# Mutating an antibody Fv against the PUA domain of glutamate 5-kinase

A lysine ringed by heavy-chain loops marked the binding site on the PUA domain of Haemophilus influenzae glutamate 5-kinase. All structures and outcomes here were predicted by modelling, and none was tested experimentally.

Target sequence: AGIITIDNGAQNAILEQNKSLLPAGIINVEGRFSRGEVVKIRTQSGKDIALGMPRYNSDSLQLIKGRKSADIENVLGYE

Starting Fv: VH: EVQLVQSGAEVKKPGASVKVSCKASGYTDTDYYVHWVRQAPGQGLEWIGYINLNNGYTTYARKFQGRVTMTADTSTSTVYMELSSLRSEDTAVYYCARDSEESYFPFAYWGQGTLVTVSS VL: DVQVTQSPSSLSASVGDRVTITCRSSQSLDLIFMFFSMSWYLHKPGKAPQLLIYEASKRASGVPDRFSGSGSGTDFTLTISSLQPEDFATYYCQQYFGSRGTFGQGTKVEIK

Predicted structure:
């Protein structure tokens, strides 16, 4: 349904540090999808890291990508 | 093509350590992890941990934390797994494996296995 | 840590049967995604395990099309559409997300 590309910092956080993916680590959102659809999570090198079921649709992810978590409400226009 | 060749079988006494090697050949990059998996007699597959060949970072299963050390020698394309304070329960076939070219987590390539026997 | 429960632990079937093996993993939610990376392996005595399915549903190179994987999130299935004599083996699922990789307990498939 879609592809989410993450930066190298996010890759290391997920693969080696067992940490969450934050919006700041998302560099590209491809495709159109609803919450709960399955997308691929891909590194900058093009190698897949996992599958994911997003908690936000593609339009919302486009708006929050690259942003700090605290800015999500401002960007999406609601709480 | 991609081949992982492991060192030979080992017989050890309780309390000793064992170091198993895994030499890789037939690949063109280093953007992958080498995993170690074991199978004790009559048991299922058990993941031990992995090492990132590029930077040497390691992650170990909780059960093995403190007893396992993984290292790499990039000049020889060889990774090592050392398990210390051996007990009879550590008798198993130990495999190295690596991820695929397309995804980080499926273990697409496996070594032939190394039998480690722990007995008095 | 992710918990993975595989069922059944063993089964007997005839050549030509449709065989279904299931795997459940505990849910691990992240801020933006629920991540999963289910793989299936075949293991025969004296041989290294063989990757069959990765990313829940993609067949590995050289794997016959009678093998298929499905599922997302926490519930996954391996199906062998028409069991062949060479499919006698133990099958393992693996969820590799959270902190570590976790294998299911295995399913031994015996051919009658």
């Amino acid at each position: 349904a879609g592809i989410i590309t993450i930066d190298n910092g996010a890759q290391n956080a997920i693969l080696e540090q067992n940490k969450s993916l934050l919006p700041a680590g998302i560099i590209n959102v491809e495709g159109r999808f609803s919450r709960g659809e399955v997308v691929k999570i891909r590194t900058q090198s093009g190698k897949d890291i996992a599958l994911g079921m997003p908690r936000y649709n593609s339009d919302s992810l486009q708006l929050i990508k690259g942003r700090k978590s605290a800015d999500i409400e401002n960007v999406l226009g609601y709480e | 093509e991609v081949q992982l060749v492991q060192s030979g079988a080992e017989v050890k006494k309780p309390g000793a350590s064992v170091k198993v090697s895994c030499k890789a050949s037939g690949y063109t990059d280093t953007d992958y992890y080498v995993h170690w998996v074991r199978q004790a007699p009559g048991q299922g597959l058990e993941w031990i941990g992995y090492i990132n060949l590029n930077n040497g970072y390691t992650t170990y299963a909780r059960k093995f934390q403190g007893r396992v050390t993984m290292t790499a020698d990039t000049s020889t394309s060889t990774v090592y797994m050392e398990l210390s304070s051996l007990r009879s329960e550590d008798t198993a076939v130990y495999y190295c494996a690596r991820d695929s070219e397309e995804s980080y987590f499926p273990f697409a390539y496996w070594g032939q296995g190394t039998l480690v026997t722990v007995s008095s | 840590d992710v918990q993975v429960t595989q069922s059944p632990s063993s089964l007997s079937a005839s050549v030509g049967d449709r065989v279904t093996i299931t795997c459940r993993s505990s849910q691990s939610l992240d801020l933006i995604f629920m991540f999963f990376s289910m793989s299936w392996y075949l293991h025969k005595p004296g041989k290294a395990p063989q990757l069959l399915i990765y990313e829940a549903s993609k067949r590995a190179s050289g794997v016959p099309d009678r093998f298929s994987g499905s599922g997302s999130g926490t519930d996954f299935t391996l199906t062998i559409s028409s069991l062949q004599p060479e499919d006698f083996a133990t099958y393992y699922c693996q969820q590799y997300f959270g902190s570590r990789g976790t294998f299911g307990q295995g399913t031994k498939v015996e051919i009658k």

Numbering ran sequentially along each chain, and the parent sequence was always the best design so far.

## Round 1

Light-chain glutamate 55 to lysine, with alanine 56 to phenylalanine, was scored against the parent sequence, and its predicted binding was far worse. Glu55 had touched target Leu51 near the like-charged Asp48, while Ala56 only grazed Leu51. The variant could not be placed reliably, leaving the cause unresolved.

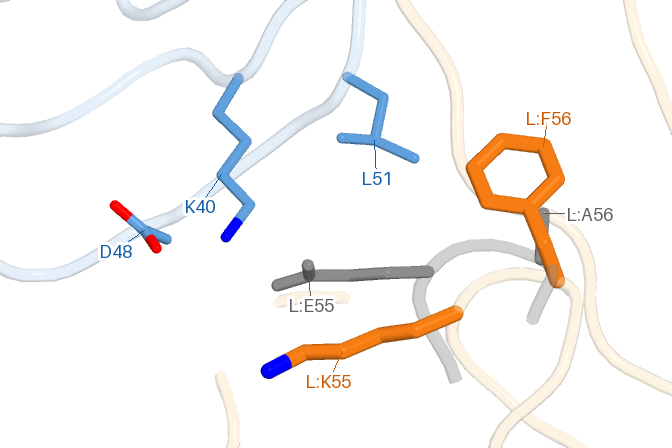
Light-chain glutamate 55 to lysine and alanine 56 to phenylalanine (old side chains gray, new orange), with target Lys40, Asp48 and Leu51 (blue). Each close-up shows one of several predicted models, with close polar atoms joined by dashes; the text counts only contacts that most of the models share.

## Round 2

Against the parent sequence, light-chain methionine 34 to histidine won on predicted affinity and was kept. Both residues lay against target Met53 and hydrogen-bonded to it through the backbone, so the contacts did not explain the gain.

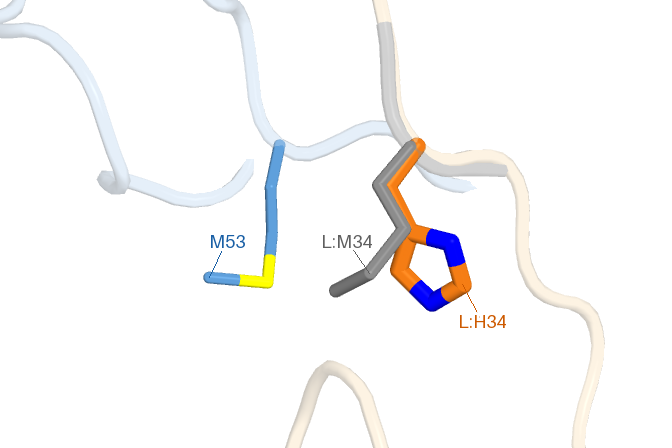
Light-chain methionine 34 to histidine, beside target Met53.

## Round 3

When light-chain isoleucine 32 to leucine was introduced, the modelled complex was tighter, and the mutation was retained. Leucine preserved contact with target Leu22 and Pro23 and the backbone bond to Arg55, while also reaching Leu21 and Tyr56. Branching farther from the backbone probably suited this hydrophobic patch. Light-chain His34 also shifted its packing from target Met53 to Arg55.

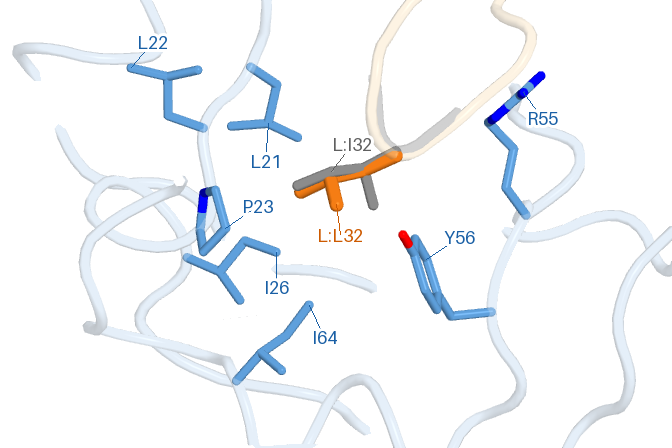
Light-chain isoleucine 32 to leucine, among target Leu21, Leu22, Pro23 and Tyr56.

## Round 4

Light-chain leucine 32 to tyrosine, with histidine 34 to phenylalanine, was compared with the parent sequence, and its computed binding was far worse. No dependable arrangement emerged. Tyrosine may have crowded the patch around target Leu21 and Tyr56, but its effect could not be separated from replacing the histidine beside target Arg55.

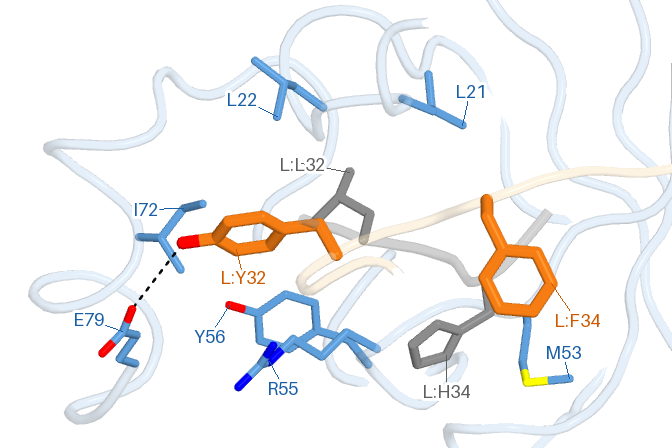
Light-chain leucine 32 to tyrosine and histidine 34 to phenylalanine, near target Leu21, Met53, Arg55 and Tyr56.

## Round 5

Heavy-chain tyrosine 104 to isoleucine lost to the parent sequence on predicted affinity. Isoleucine still touched target Lys47 and bonded to the Asp48 backbone, but gave up Leu15, Ile49 and the hydrogen bond to Gln11. It probably lacked the ring's reach.

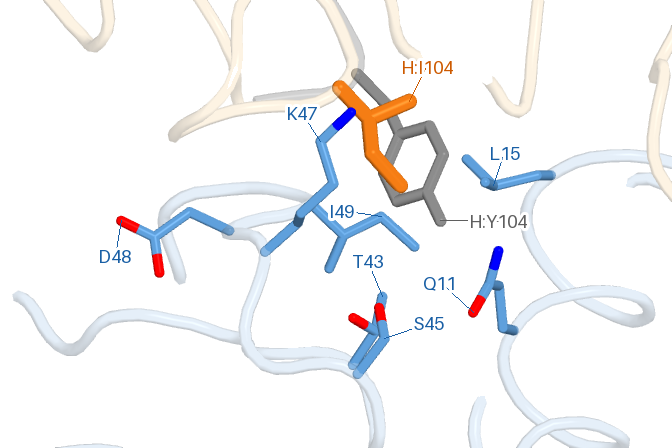
Heavy-chain tyrosine 104 to isoleucine, with target Gln11, Leu15, Lys47 and Ile49.

## Round 6

With heavy-chain tyrosine 104 to phenylalanine and light-chain histidine 34 to serine, the modelled complex was slightly tighter, and both were carried forward. Phenylalanine rested against target Gln11, Leu15, Thr43, Lys47 and Ile49, while heavy-chain Asp31 took over hydrogen bonding to Gln11. Serine kept the backbone bond to target Met53 but lost contact with Arg55. Neither mutation could be credited alone.

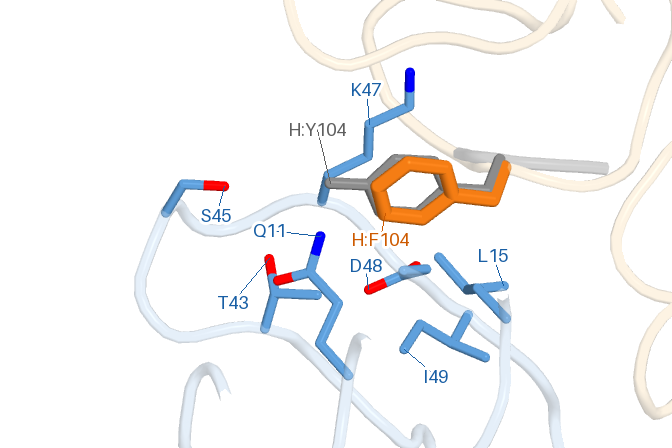
Heavy-chain tyrosine 104 to phenylalanine, with target Gln11, Leu15, Thr43 and Ile49.

## Round 7

Heavy-chain serine 103 to glutamate was evaluated against the parent sequence, and its expected binding was far worse. Serine had only brushed target Lys47 and Asp48. Repulsion from Asp48 was plausible, though the variant gave no trustworthy structure in which to check this.

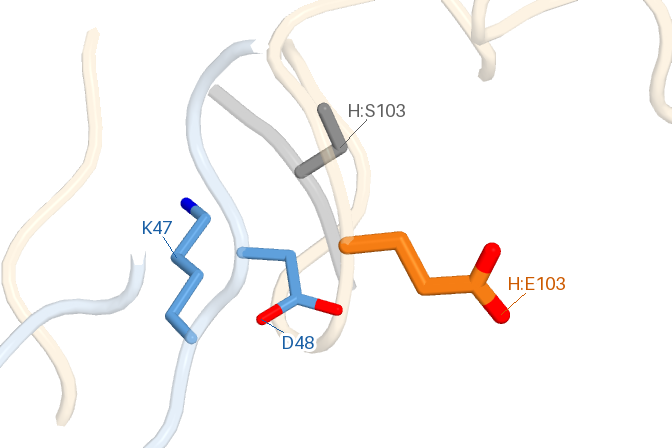
Heavy-chain serine 103 to glutamate, near target Lys47 and Asp48.

## Round 8

Heavy-chain glutamate 102 to aspartate, with light-chain phenylalanine 36 to lysine, lost heavily on predicted affinity. Glu102 had bonded to target Asp48 through the backbone, and Phe36 had covered target Val38, Leu51 and Met53. A charge on that nonpolar surface seemed the likelier problem, but the mutations were not separated and the variant's placement was uncertain.

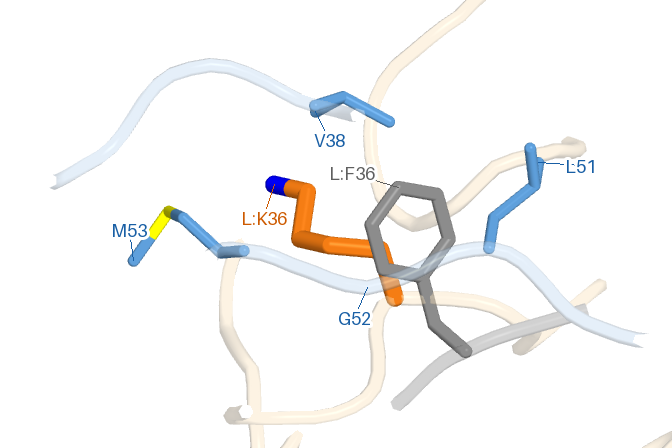
Light-chain phenylalanine 36 to lysine, with target Val38, Leu51 and Met53.

## Round 9

When light-chain phenylalanine 35 to isoleucine was introduced, the computed complex was weaker. The ring had spanned target Leu21, Ile41 and Ala50, whereas isoleucine reached only Ile41. New backbone bonds from light-chain Ser99 to target Ile14 and Leu15 apparently did not compensate.

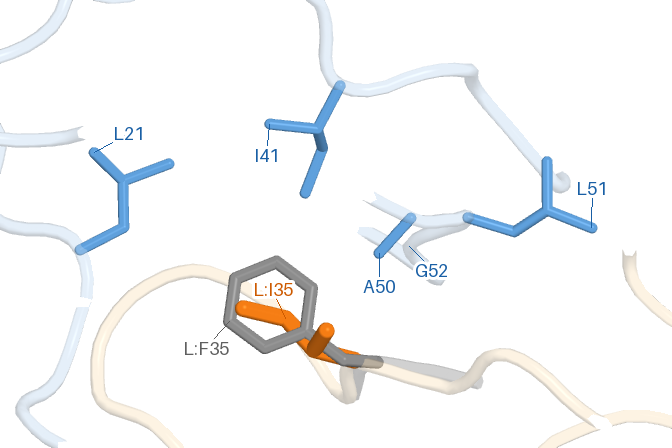
Light-chain phenylalanine 35 to isoleucine, with target Leu21, Ile41 and Ala50.

## Round 10

Heavy-chain serine 103 to histidine was scored against the parent sequence; predicted binding was about equivalent, and serine stayed. Histidine leaned on target Asp48, while light-chain Lys58 lost its salt bridge to that residue. Tolerance of this larger side chain suggested that glutamate's problem had been charge rather than size.

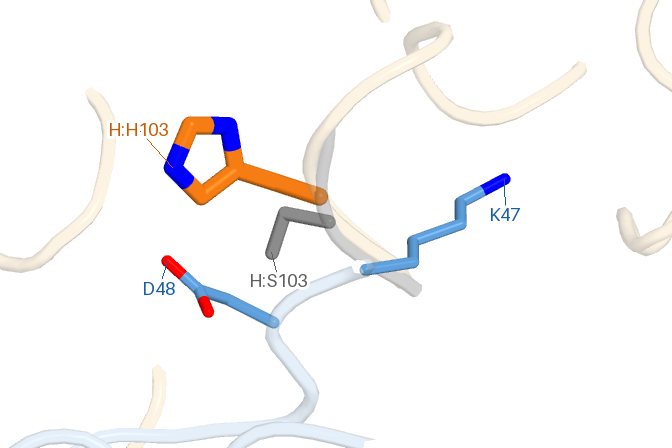
Heavy-chain serine 103 to histidine, near target Lys47 and Asp48.

## Round 11

Heavy-chain asparagine 52 to arginine, with light-chain leucine 29 to serine, roughly tied on predicted affinity and was not adopted. Arginine replaced a hydrogen bond to target Glu16 with a salt bridge and also bonded to Asn12, while serine hydrogen-bonded to target Arg55. Heavy-chain Asn55 lost its bond to Glu16 and heavy-chain Tyr33 its packing there, possibly offsetting the gains.

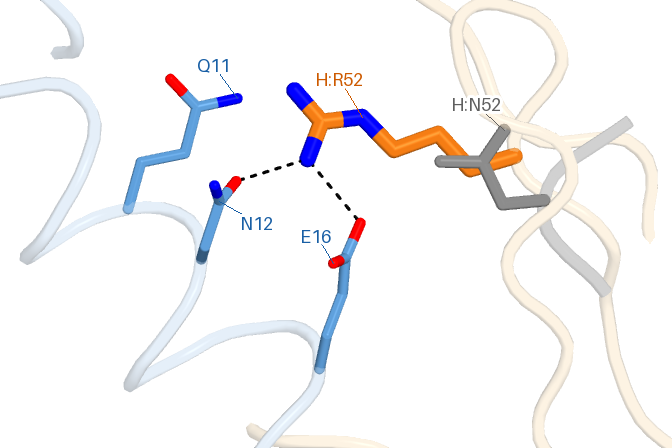
Heavy-chain asparagine 52 to arginine, with target Gln11, Asn12 and Glu16.

## Round 12

With heavy-chain tyrosine 33 to leucine and light-chain phenylalanine 33 to leucine, the modelled complex was far weaker. The tyrosine had lain against target Leu15 and hydrogen-bonded to Glu16; the phenylalanine had nestled among target Ile4, Leu21, Val39, Ile41, Gly52, Pro54 and Leu61. Both leucines made only glancing contact, so either or both could have caused the drop.

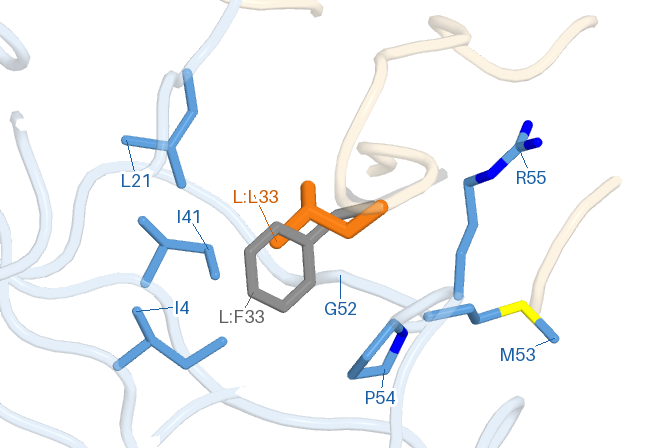
Light-chain phenylalanine 33 to leucine, among target Ile4, Leu21, Ile41 and Pro54.

## Round 13

Heavy-chain aspartate 31 to leucine was compared with the parent sequence, and its computed binding was slightly worse. Aspartate had hydrogen-bonded to target Gln11 and, through its backbone, to Lys47. Leucine found no lasting contact, suggesting that a polar group suited this spot better.

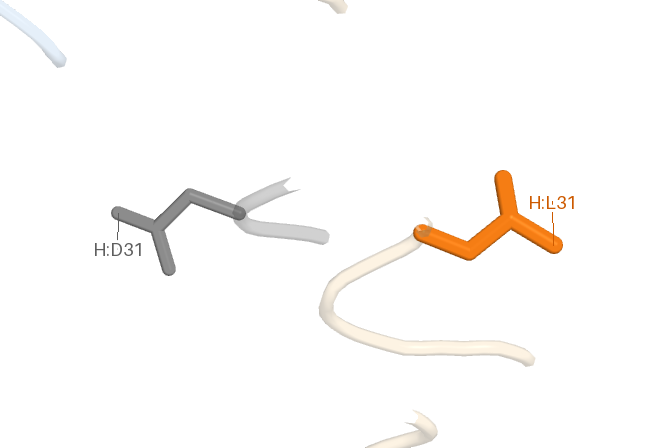
Heavy-chain aspartate 31 to leucine, with the old binder laid onto the new pose and no target residue near enough to draw.

## Round 14

Against the parent sequence, heavy-chain phenylalanine 104 to threonine lost on predicted affinity. Threonine retained contact with target Lys47 and Ile49 and the Asp48 backbone bond, but no longer reached Gln11, Leu15 or Thr43. Like isoleucine, it seemed too small for the surface that either aromatic ring had covered.

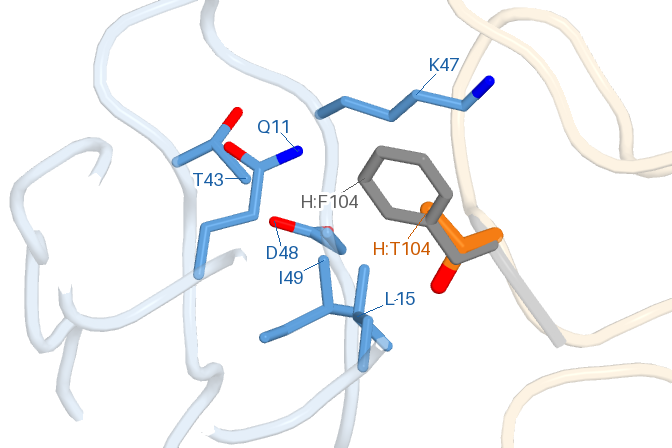
Heavy-chain phenylalanine 104 to threonine, with target Gln11, Leu15, Thr43 and Lys47.

## Final design and target preferences

The best design came from round 6 and was predicted to bind far better than the start, with moderate confidence in its interface. It carried heavy-chain tyrosine 104 to phenylalanine, light-chain isoleucine 32 to leucine and light-chain methionine 34 to serine.

Final Fv: VH: EVQLVQSGAEVKKPGASVKVSCKASGYTDTDYYVHWVRQAPGQGLEWIGYINLNNGYTTYARKFQGRVTMTADTSTSTVYMELSSLRSEDTAVYYCARDSEESFFPFAYWGQGTLVTVSS VL: DVQVTQSPSSLSASVGDRVTITCRSSQSLDLLFSFFSMSWYLHKPGKAPQLLIYEASKRASGVPDRFSGSGSGTDFTLTISSLQPEDFATYYCQQYFGSRGTFGQGTKVEIK

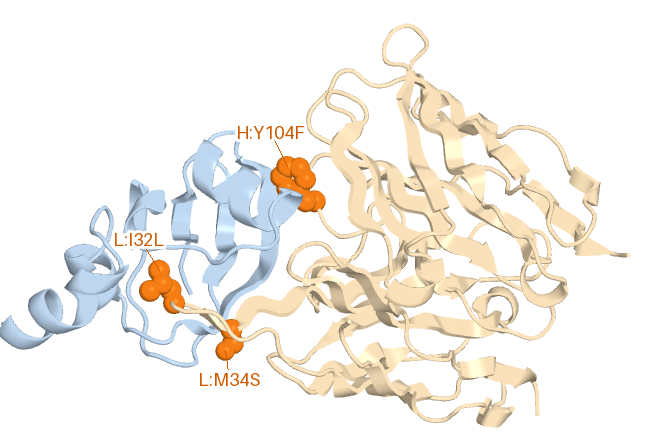
The final complex, with the target pale blue, the binder pale orange and side chains differing from the start as orange spheres.

The predictions favored a hydrophobic light-chain loop, hydrogen-bonded along the backbone of target Leu51, Met53 and Arg55. Leucine beat isoleucine at light-chain position 32, and phenylalanine beat isoleucine at 35. Light-chain Phe33 and Phe36 also looked worth preserving, although they were changed only in paired mutations, while position 34 accommodated histidine or serine.

On the heavy chain, the predictions favored an aromatic ring at 104 spanning target Leu15 and Ile49 and, mildly, aspartate at 31. Heavy-chain Tyr33 beside target Glu16 and the salt bridge from heavy-chain Asp99 to target Lys47 remained in the best design. The models argued against shrinking the interface aromatics, placing glutamate at heavy-chain 103 and, less certainly, adding bulk at light-chain 32 or charge at light-chain 36.